Mutating a nanobody against a bacterial tetraphosphatase

A phenylalanine, set on a β-strand among isoleucines and ringed by lysines and arginines, marked the site on the target, the asymmetrical bis(5'-nucleosyl)-tetraphosphatase of a Patescibacteria group bacterium. The binder was a nanobody, with three binding loops, CDR1 to CDR3, on a supporting framework. All structures were predicted, and all binding outcomes were inferred from them without any measurement.

Target sequence: MRKIISAGVIIFRRTREGLKFLLLYHGRNYWNFPKGKIEAGERSWQSALREVREETGLKASELKFIENFKAYERFMFRHGKERVFKIVILYLAETKQPRIAVSWEHEGYGWFTYNEAKKVLSQYHENTKILTTAYDFLKKK

Starting nanobody: QVQLVESGGGLVQAGGSLRLSCAASGSISDIILRGWYRQAPGKQRELVAAILIDGFTVYADSVKGRFTLSRDNAKNTVYLQMNSLKPEDTAVYYCNVGLVDEYWGQGTQVTVSS

Residues are numbered sequentially along each chain, not by an antibody scheme. Every mutation was made in the nanobody, and each variant was built on and compared with the current lead, initially the starting design.

1. Phe56 in CDR2, which rested against the target's Arg74 and Phe85, was changed to Leu. The variant was predicted to bind far worse and was set aside. No reliable binding pose emerged, so its contacts could not be read. Leucine is hydrophobic but lacks a flat ring, which may be needed beside an arginine and another aromatic residue.

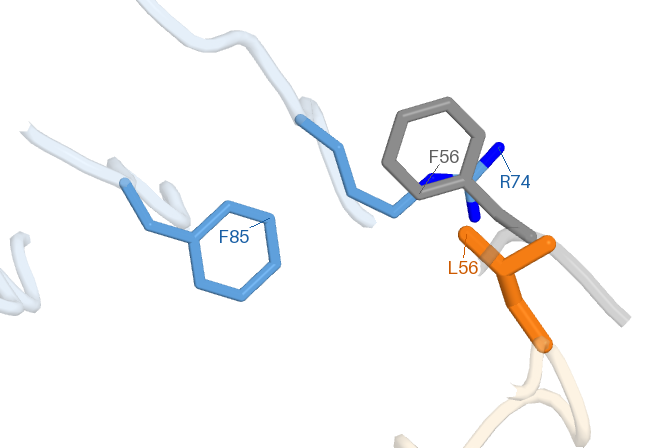
Phe56 to Leu is shown near target Arg74 and Phe85, with the old side chain gray, the new one orange and target residues blue. Each close-up shows one of several predicted models, with close polar atoms joined by dashes; the text follows the consensus of the predictions, so the two can differ.

2. Two CDR1 mutations came together: Ile32 to Asp and Leu33 to Val. Ile32 had lain against target Tyr72, and Leu33 against target Lys3 and Ile87. The modelled interface improved, and this variant became the current lead. Asp32 stayed against Tyr72, hydrogen-bonded to it and formed a salt bridge with target Lys70, while Val33 only grazed its partners. An acid plausibly suited this polar edge, although neither mutation could be credited alone.

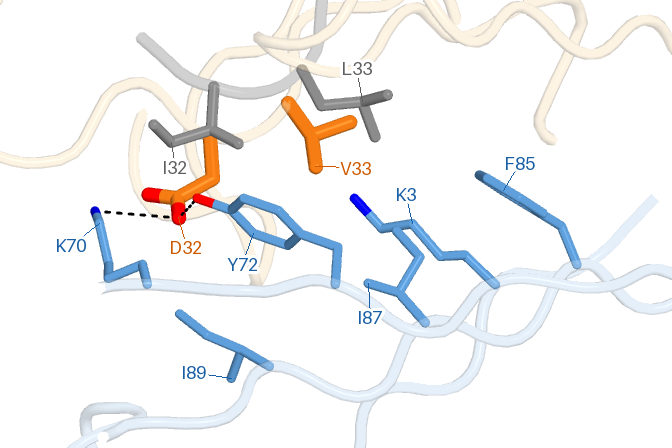
Ile32 to Asp and Leu33 to Val are shown with target Lys3, Lys70, Tyr72 and Ile87.

3. Val58 to Gly removed a CDR2 side chain that touched target Met1, Met76 and Phe85. This was predicted to boost binding greatly, and the mutation was carried forward. Gly58 made little contact with those residues. In CDR1, Asp30 gained hydrogen bonds to target Ser44, while Asp32 lost its contacts. Removing bulk may have let the nanobody settle more comfortably against the sheet.

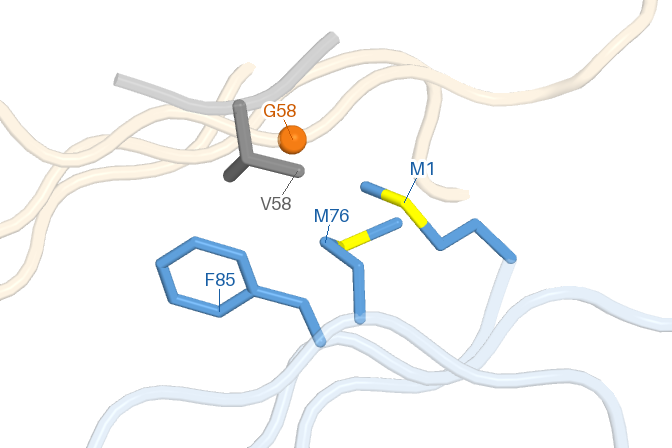
Val58 to Gly is shown with target Met1, Met76 and Phe85.

4. Asp54 to Ser and Phe56 to Lys were combined in CDR2. Asp54 had formed a salt bridge with target Arg74, and Phe56 had covered target Arg74, Phe75, Met76, Phe85 and Ile87. The pair came out far behind in the prediction and was dropped. The complex had no dependable pose. Losing an acid and a ring while adding positive charge beside an arginine could all have contributed.

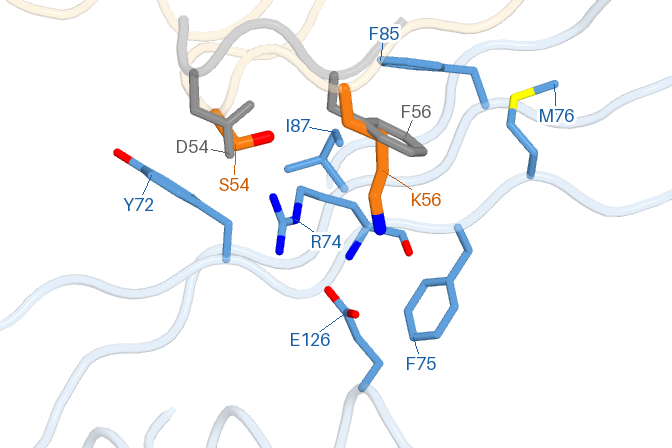
Asp54 to Ser and Phe56 to Lys are laid onto the earlier design's pose, near target Arg74, Met76 and Phe85.

5. Asp30 in CDR1, hydrogen-bonded to the side chain and backbone of target Ser44, became Tyr. Predicted binding was essentially unchanged, so the current lead stood. Tyr30 leaned on target Arg43 instead, and the nanobody's Asp32 regained its salt bridge to target Lys70. The loop seemed to have alternative contacts of similar value.

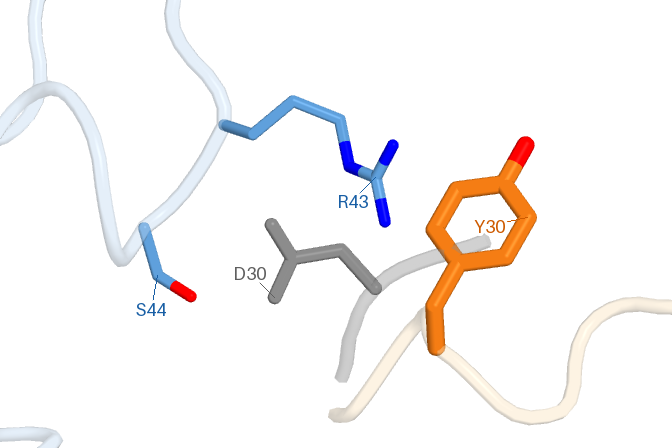
Asp30 to Tyr is shown with target Arg43 and Ser44.

6. Ala50 to Phe enlarged a CDR2 residue that sat against target Phe85. The result was a poorer predicted binder and was not kept. Phe50 reached target Met1, Lys3 and Ile87 as well as Phe85, but the nanobody's Ile31 lost its packing on target Tyr72 and Ile89. The ring may have acted as a wedge, gaining local contact at the expense of the overall fit.

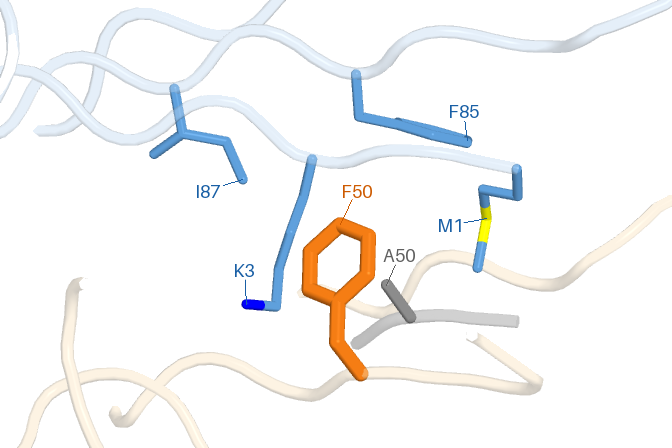
Ala50 to Phe is shown with target Met1, Lys3, Phe85 and Ile87.

7. Ile51 in CDR2, which only brushed target Phe85, was replaced by Met. The variant was predicted to bind better and became the current lead. Met51 was just as marginal a contact, but Asp32 recovered its bonds to target Lys70 and Tyr72, while Asp30 left target Ser44. The local contacts did not explain the gain; an indirect effect on loop position was possible.

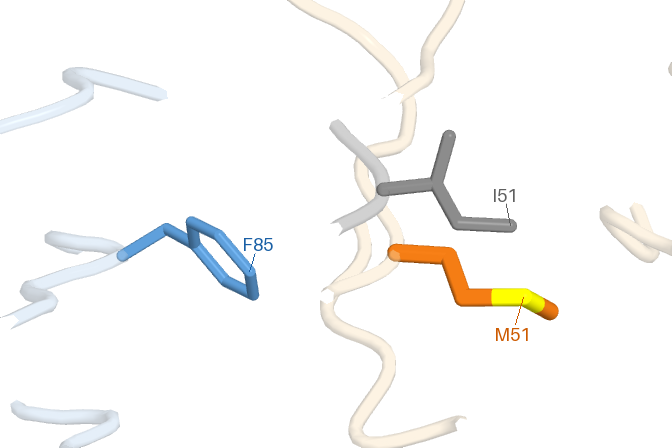
Ile51 to Met is shown with target Phe85.

8. Asp32 to Gly removed the CDR1 side chain that engaged target Lys70 and Tyr72. The modelled interface deteriorated sharply, and Asp32 was retained. Gly32 made no lasting contact, and in CDR3, Leu99 and Asp101 lost their bonds to target Lys3. Glycine offered neither charge nor packing surface and may also have loosened the loop.

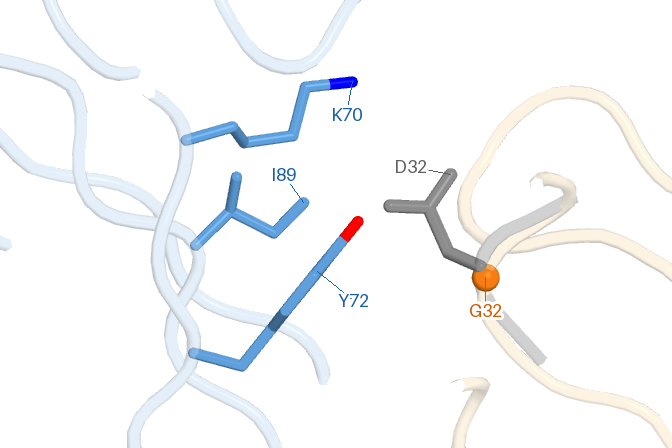
Asp32 to Gly is shown with target Lys70, Tyr72 and Ile89.

9. Leu52 to Phe was paired with Gly58 to Ser in CDR2. Leu52 had nestled among target Tyr72, Arg74 and Ile87, while Gly58 skimmed target Met1, Met76 and Phe85. The pair was predicted to diminish binding greatly and was discarded. Phe52 added contact with Phe85, but the pose shifted, and framework Leu47 lost its backbone hydrogen bond to Met1. Extra bulk at either position could have displaced the nanobody.

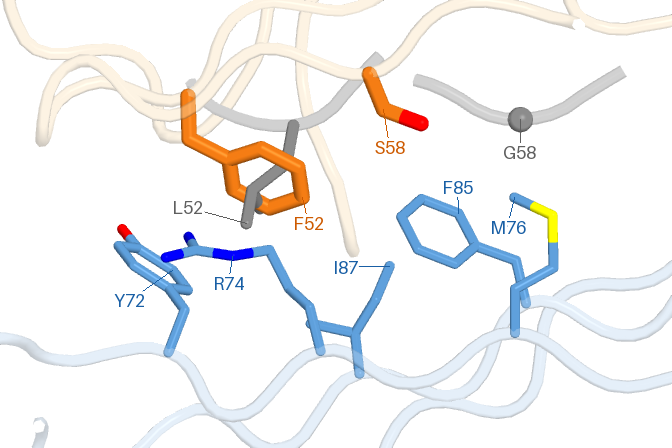
Leu52 to Phe and Gly58 to Ser are shown with target Tyr72, Arg74, Met76, Phe85 and Ile87.

10. Gly58 to Asn came with Leu99 to Ile. Gly58 had made only glancing contacts, whereas Leu99 in CDR3 touched target Ile5 and Ile89 and formed a backbone hydrogen bond to target Lys3. This was a much poorer predicted binder, and the current lead stayed. Asn58 met target Met1, Met76 and Phe85 and hydrogen-bonded to target Arg83; Ile99 kept the packing but lost the backbone bond. Crowding at 58 or branching close to the backbone at 99 may have been responsible.

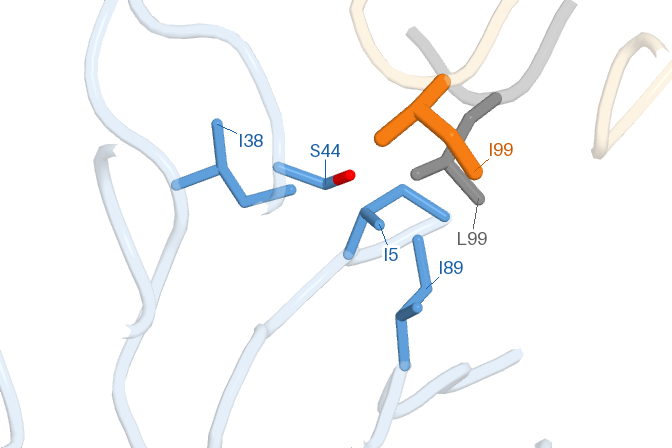
Leu99 to Ile is shown with target Ile5, Ile38 and Ile89.

11. Val33 to Tyr and Leu52 to Tyr put rings into CDR1 and CDR2. Val33 had scarcely reached target Lys3 and Phe85, while Leu52 lay against target Tyr72, Arg74 and Ile87. The variant fell far behind in the prediction and was not pursued. Both tyrosines packed against those respective partners, but Asp32 lost its hold on target Lys70 and Tyr72. The added volume may have pushed CDR1 out of place.

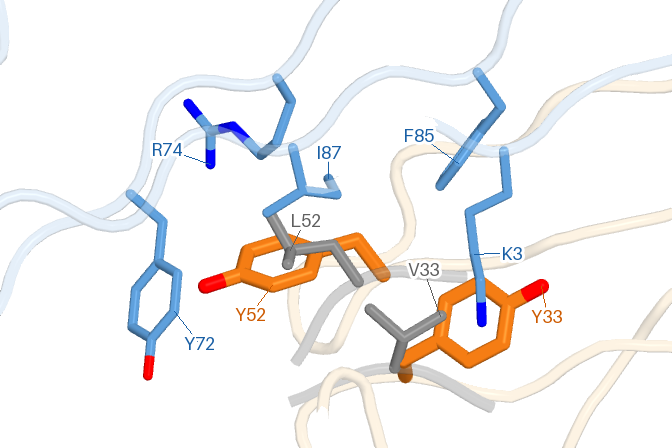
Val33 to Tyr and Leu52 to Tyr are shown with target Lys3, Tyr72, Arg74, Phe85 and Ile87.

12. Leu52 to Phe, beside target Tyr72, Arg74 and Ile87, was combined with Asp101 to Glu, which lengthened the CDR3 acid paired with target Lys3. The variant was predicted to bind much worse and was dropped. Phe52 kept the same neighbors, but Glu101 found no stable partner, and the nanobody's Glu102 took over Lys3. The pose shifted and Leu47 lost its bond to target Met1, as in variant 9. This cast suspicion on the shared Phe52 without isolating it.

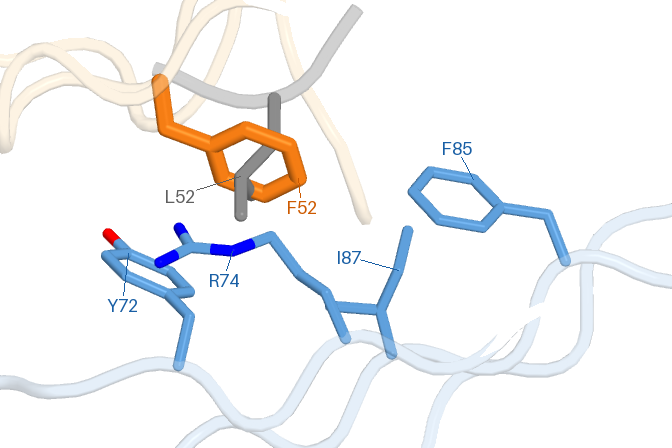
Leu52 to Phe is shown with target Tyr72, Arg74, Phe85 and Ile87.

13. Phe56 to Trp enlarged the CDR2 ring lying on target Arg74, Phe75, Met76 and Phe85. The modelled interface deteriorated greatly, so Phe56 remained. Trp56 lost contact with Phe75, and Leu99 and Asp101 released target Lys3. Taken with the leucine result, this suggested that the patch required a particular ring size and shape, beyond hydrophobicity alone.

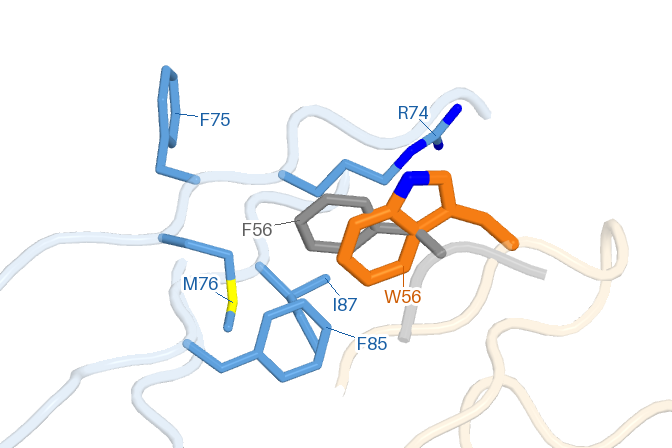
Phe56 to Trp is shown with target Arg74, Phe75, Met76 and Phe85.

14. Tyr59 in CDR2, whose backbone hydrogen-bonded to target Arg83, was changed to Arg. The two designs came out about level in the prediction, and the current lead was kept. Arg59 lacked that bond and only lightly touched target Met1, Met76 and Arg83. Apparently neither the tyrosine ring nor the bond was essential.

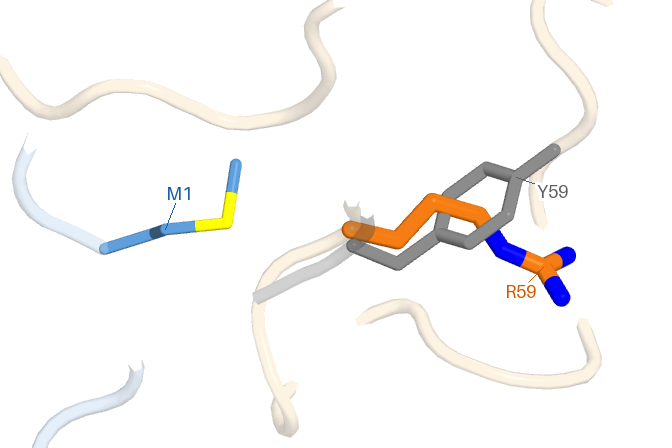
Tyr59 to Arg is shown with target Met1.

15. Phe56 to Tyr added a hydroxyl to the ring on target Arg74, Phe75, Met76 and Phe85, while Asp101 to Glu again extended the partner of target Lys3. Together they were predicted to diminish binding severely, and neither was adopted. Tyr56 lost Phe75, Glu101 had no steady contact, and Leu99 lost its backbone bond to Lys3. Either small extension might have spoiled a close fit.

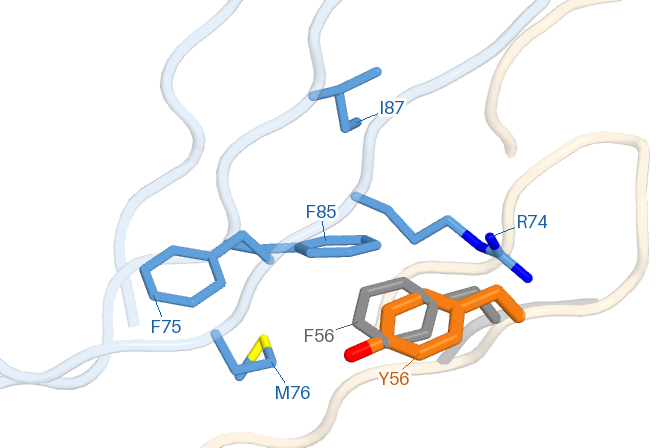
Phe56 to Tyr is shown with target Arg74, Phe75, Met76 and Phe85.

16. Leu52 to Met and Tyr59 to His altered CDR2 residues that respectively touched target Tyr72, Arg74 and Ile87 and bonded to target Arg83. The variant was a far poorer predicted binder and was set aside. Met52 added contact with target Phe85 and His59 kept the backbone bond, but Leu99 and Asp101 lost their bonds to target Lys3. Since position 59 had tolerated arginine, the flexible methionine was the likelier cause, though it was not tested alone.

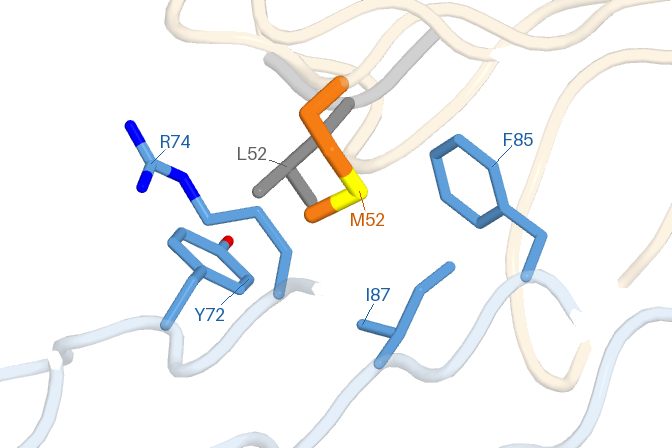
Leu52 to Met is shown with target Tyr72, Arg74, Phe85 and Ile87.

17. Asp32 to Val placed a hydrophobic residue where the CDR1 acid had bonded to target Lys70 and Tyr72. It was predicted to bind worse and was not kept. Val32 lay against target Tyr72 and Ile89 without those polar bonds, and Leu99 lost its backbone bond to target Lys3. The penalty was smaller than with glycine, suggesting that packing partly made up for the missing carboxylate.

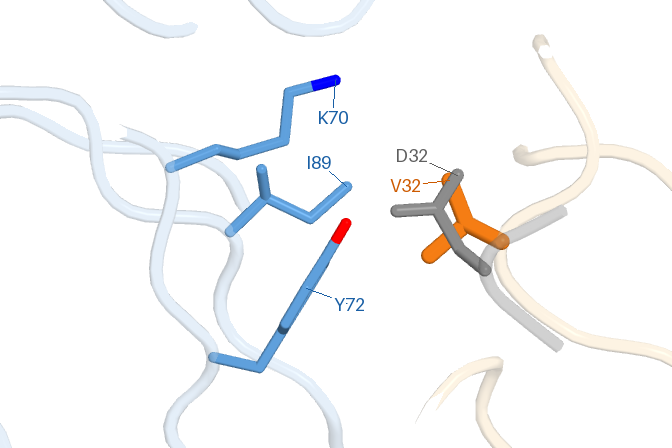
Asp32 to Val is shown with target Lys70, Tyr72 and Ile89.

The best design overall was variant 7, which carried Ile32 to Asp, Leu33 to Val, Ile51 to Met and Val58 to Gly. It was predicted to bind far better than the starting nanobody, with a confidently modelled interface.

Final nanobody: QVQLVESGGGLVQAGGSLRLSCAASGSISDIDVRGWYRQAPGKQRELVAAMLIDGFTGYADSVKGRFTLSRDNAKNTVYLQMNSLKPEDTAVYYCNVGLVDEYWGQGTQVTVSS

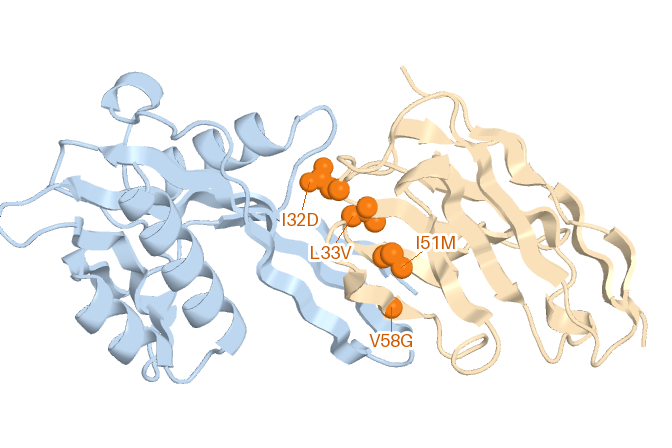
The whole final complex is shown with the target pale blue, the nanobody pale orange and the side chains that differ from the start as orange spheres.

Against this target, the predictions favored a closely fitted hydrophobic center with acids around its rim. In the center, they preferred the nanobody's Phe56 over target Arg74, Met76 and Phe85, with little bulk nearby: Ala at 50 and Gly at 58. Met was favored over Ile at 51 for unclear reasons. Leu52 lay by target Tyr72 and Ile87, and Leu99 by target Ile5 and Ile89; every variant replacing either had much weaker predicted binding, though always with a second mutation present.

At the rim, Asp32, facing target Lys70 and Tyr72, was the best-supported acid. The nanobody's Asp54, Asp61 and Asp101 paired with target Arg74, Arg78 and Lys3 respectively, but were never tested individually. Backbone bonds from Leu47 to target Met1 and from Leu99 to target Lys3 were often missing in poorer predicted binders, while positions 30 and 59 each tolerated a substitution. The predictions argued against replacing Phe56, removing the acid at 32, or filling the center with larger side chains, even when these made additional contacts.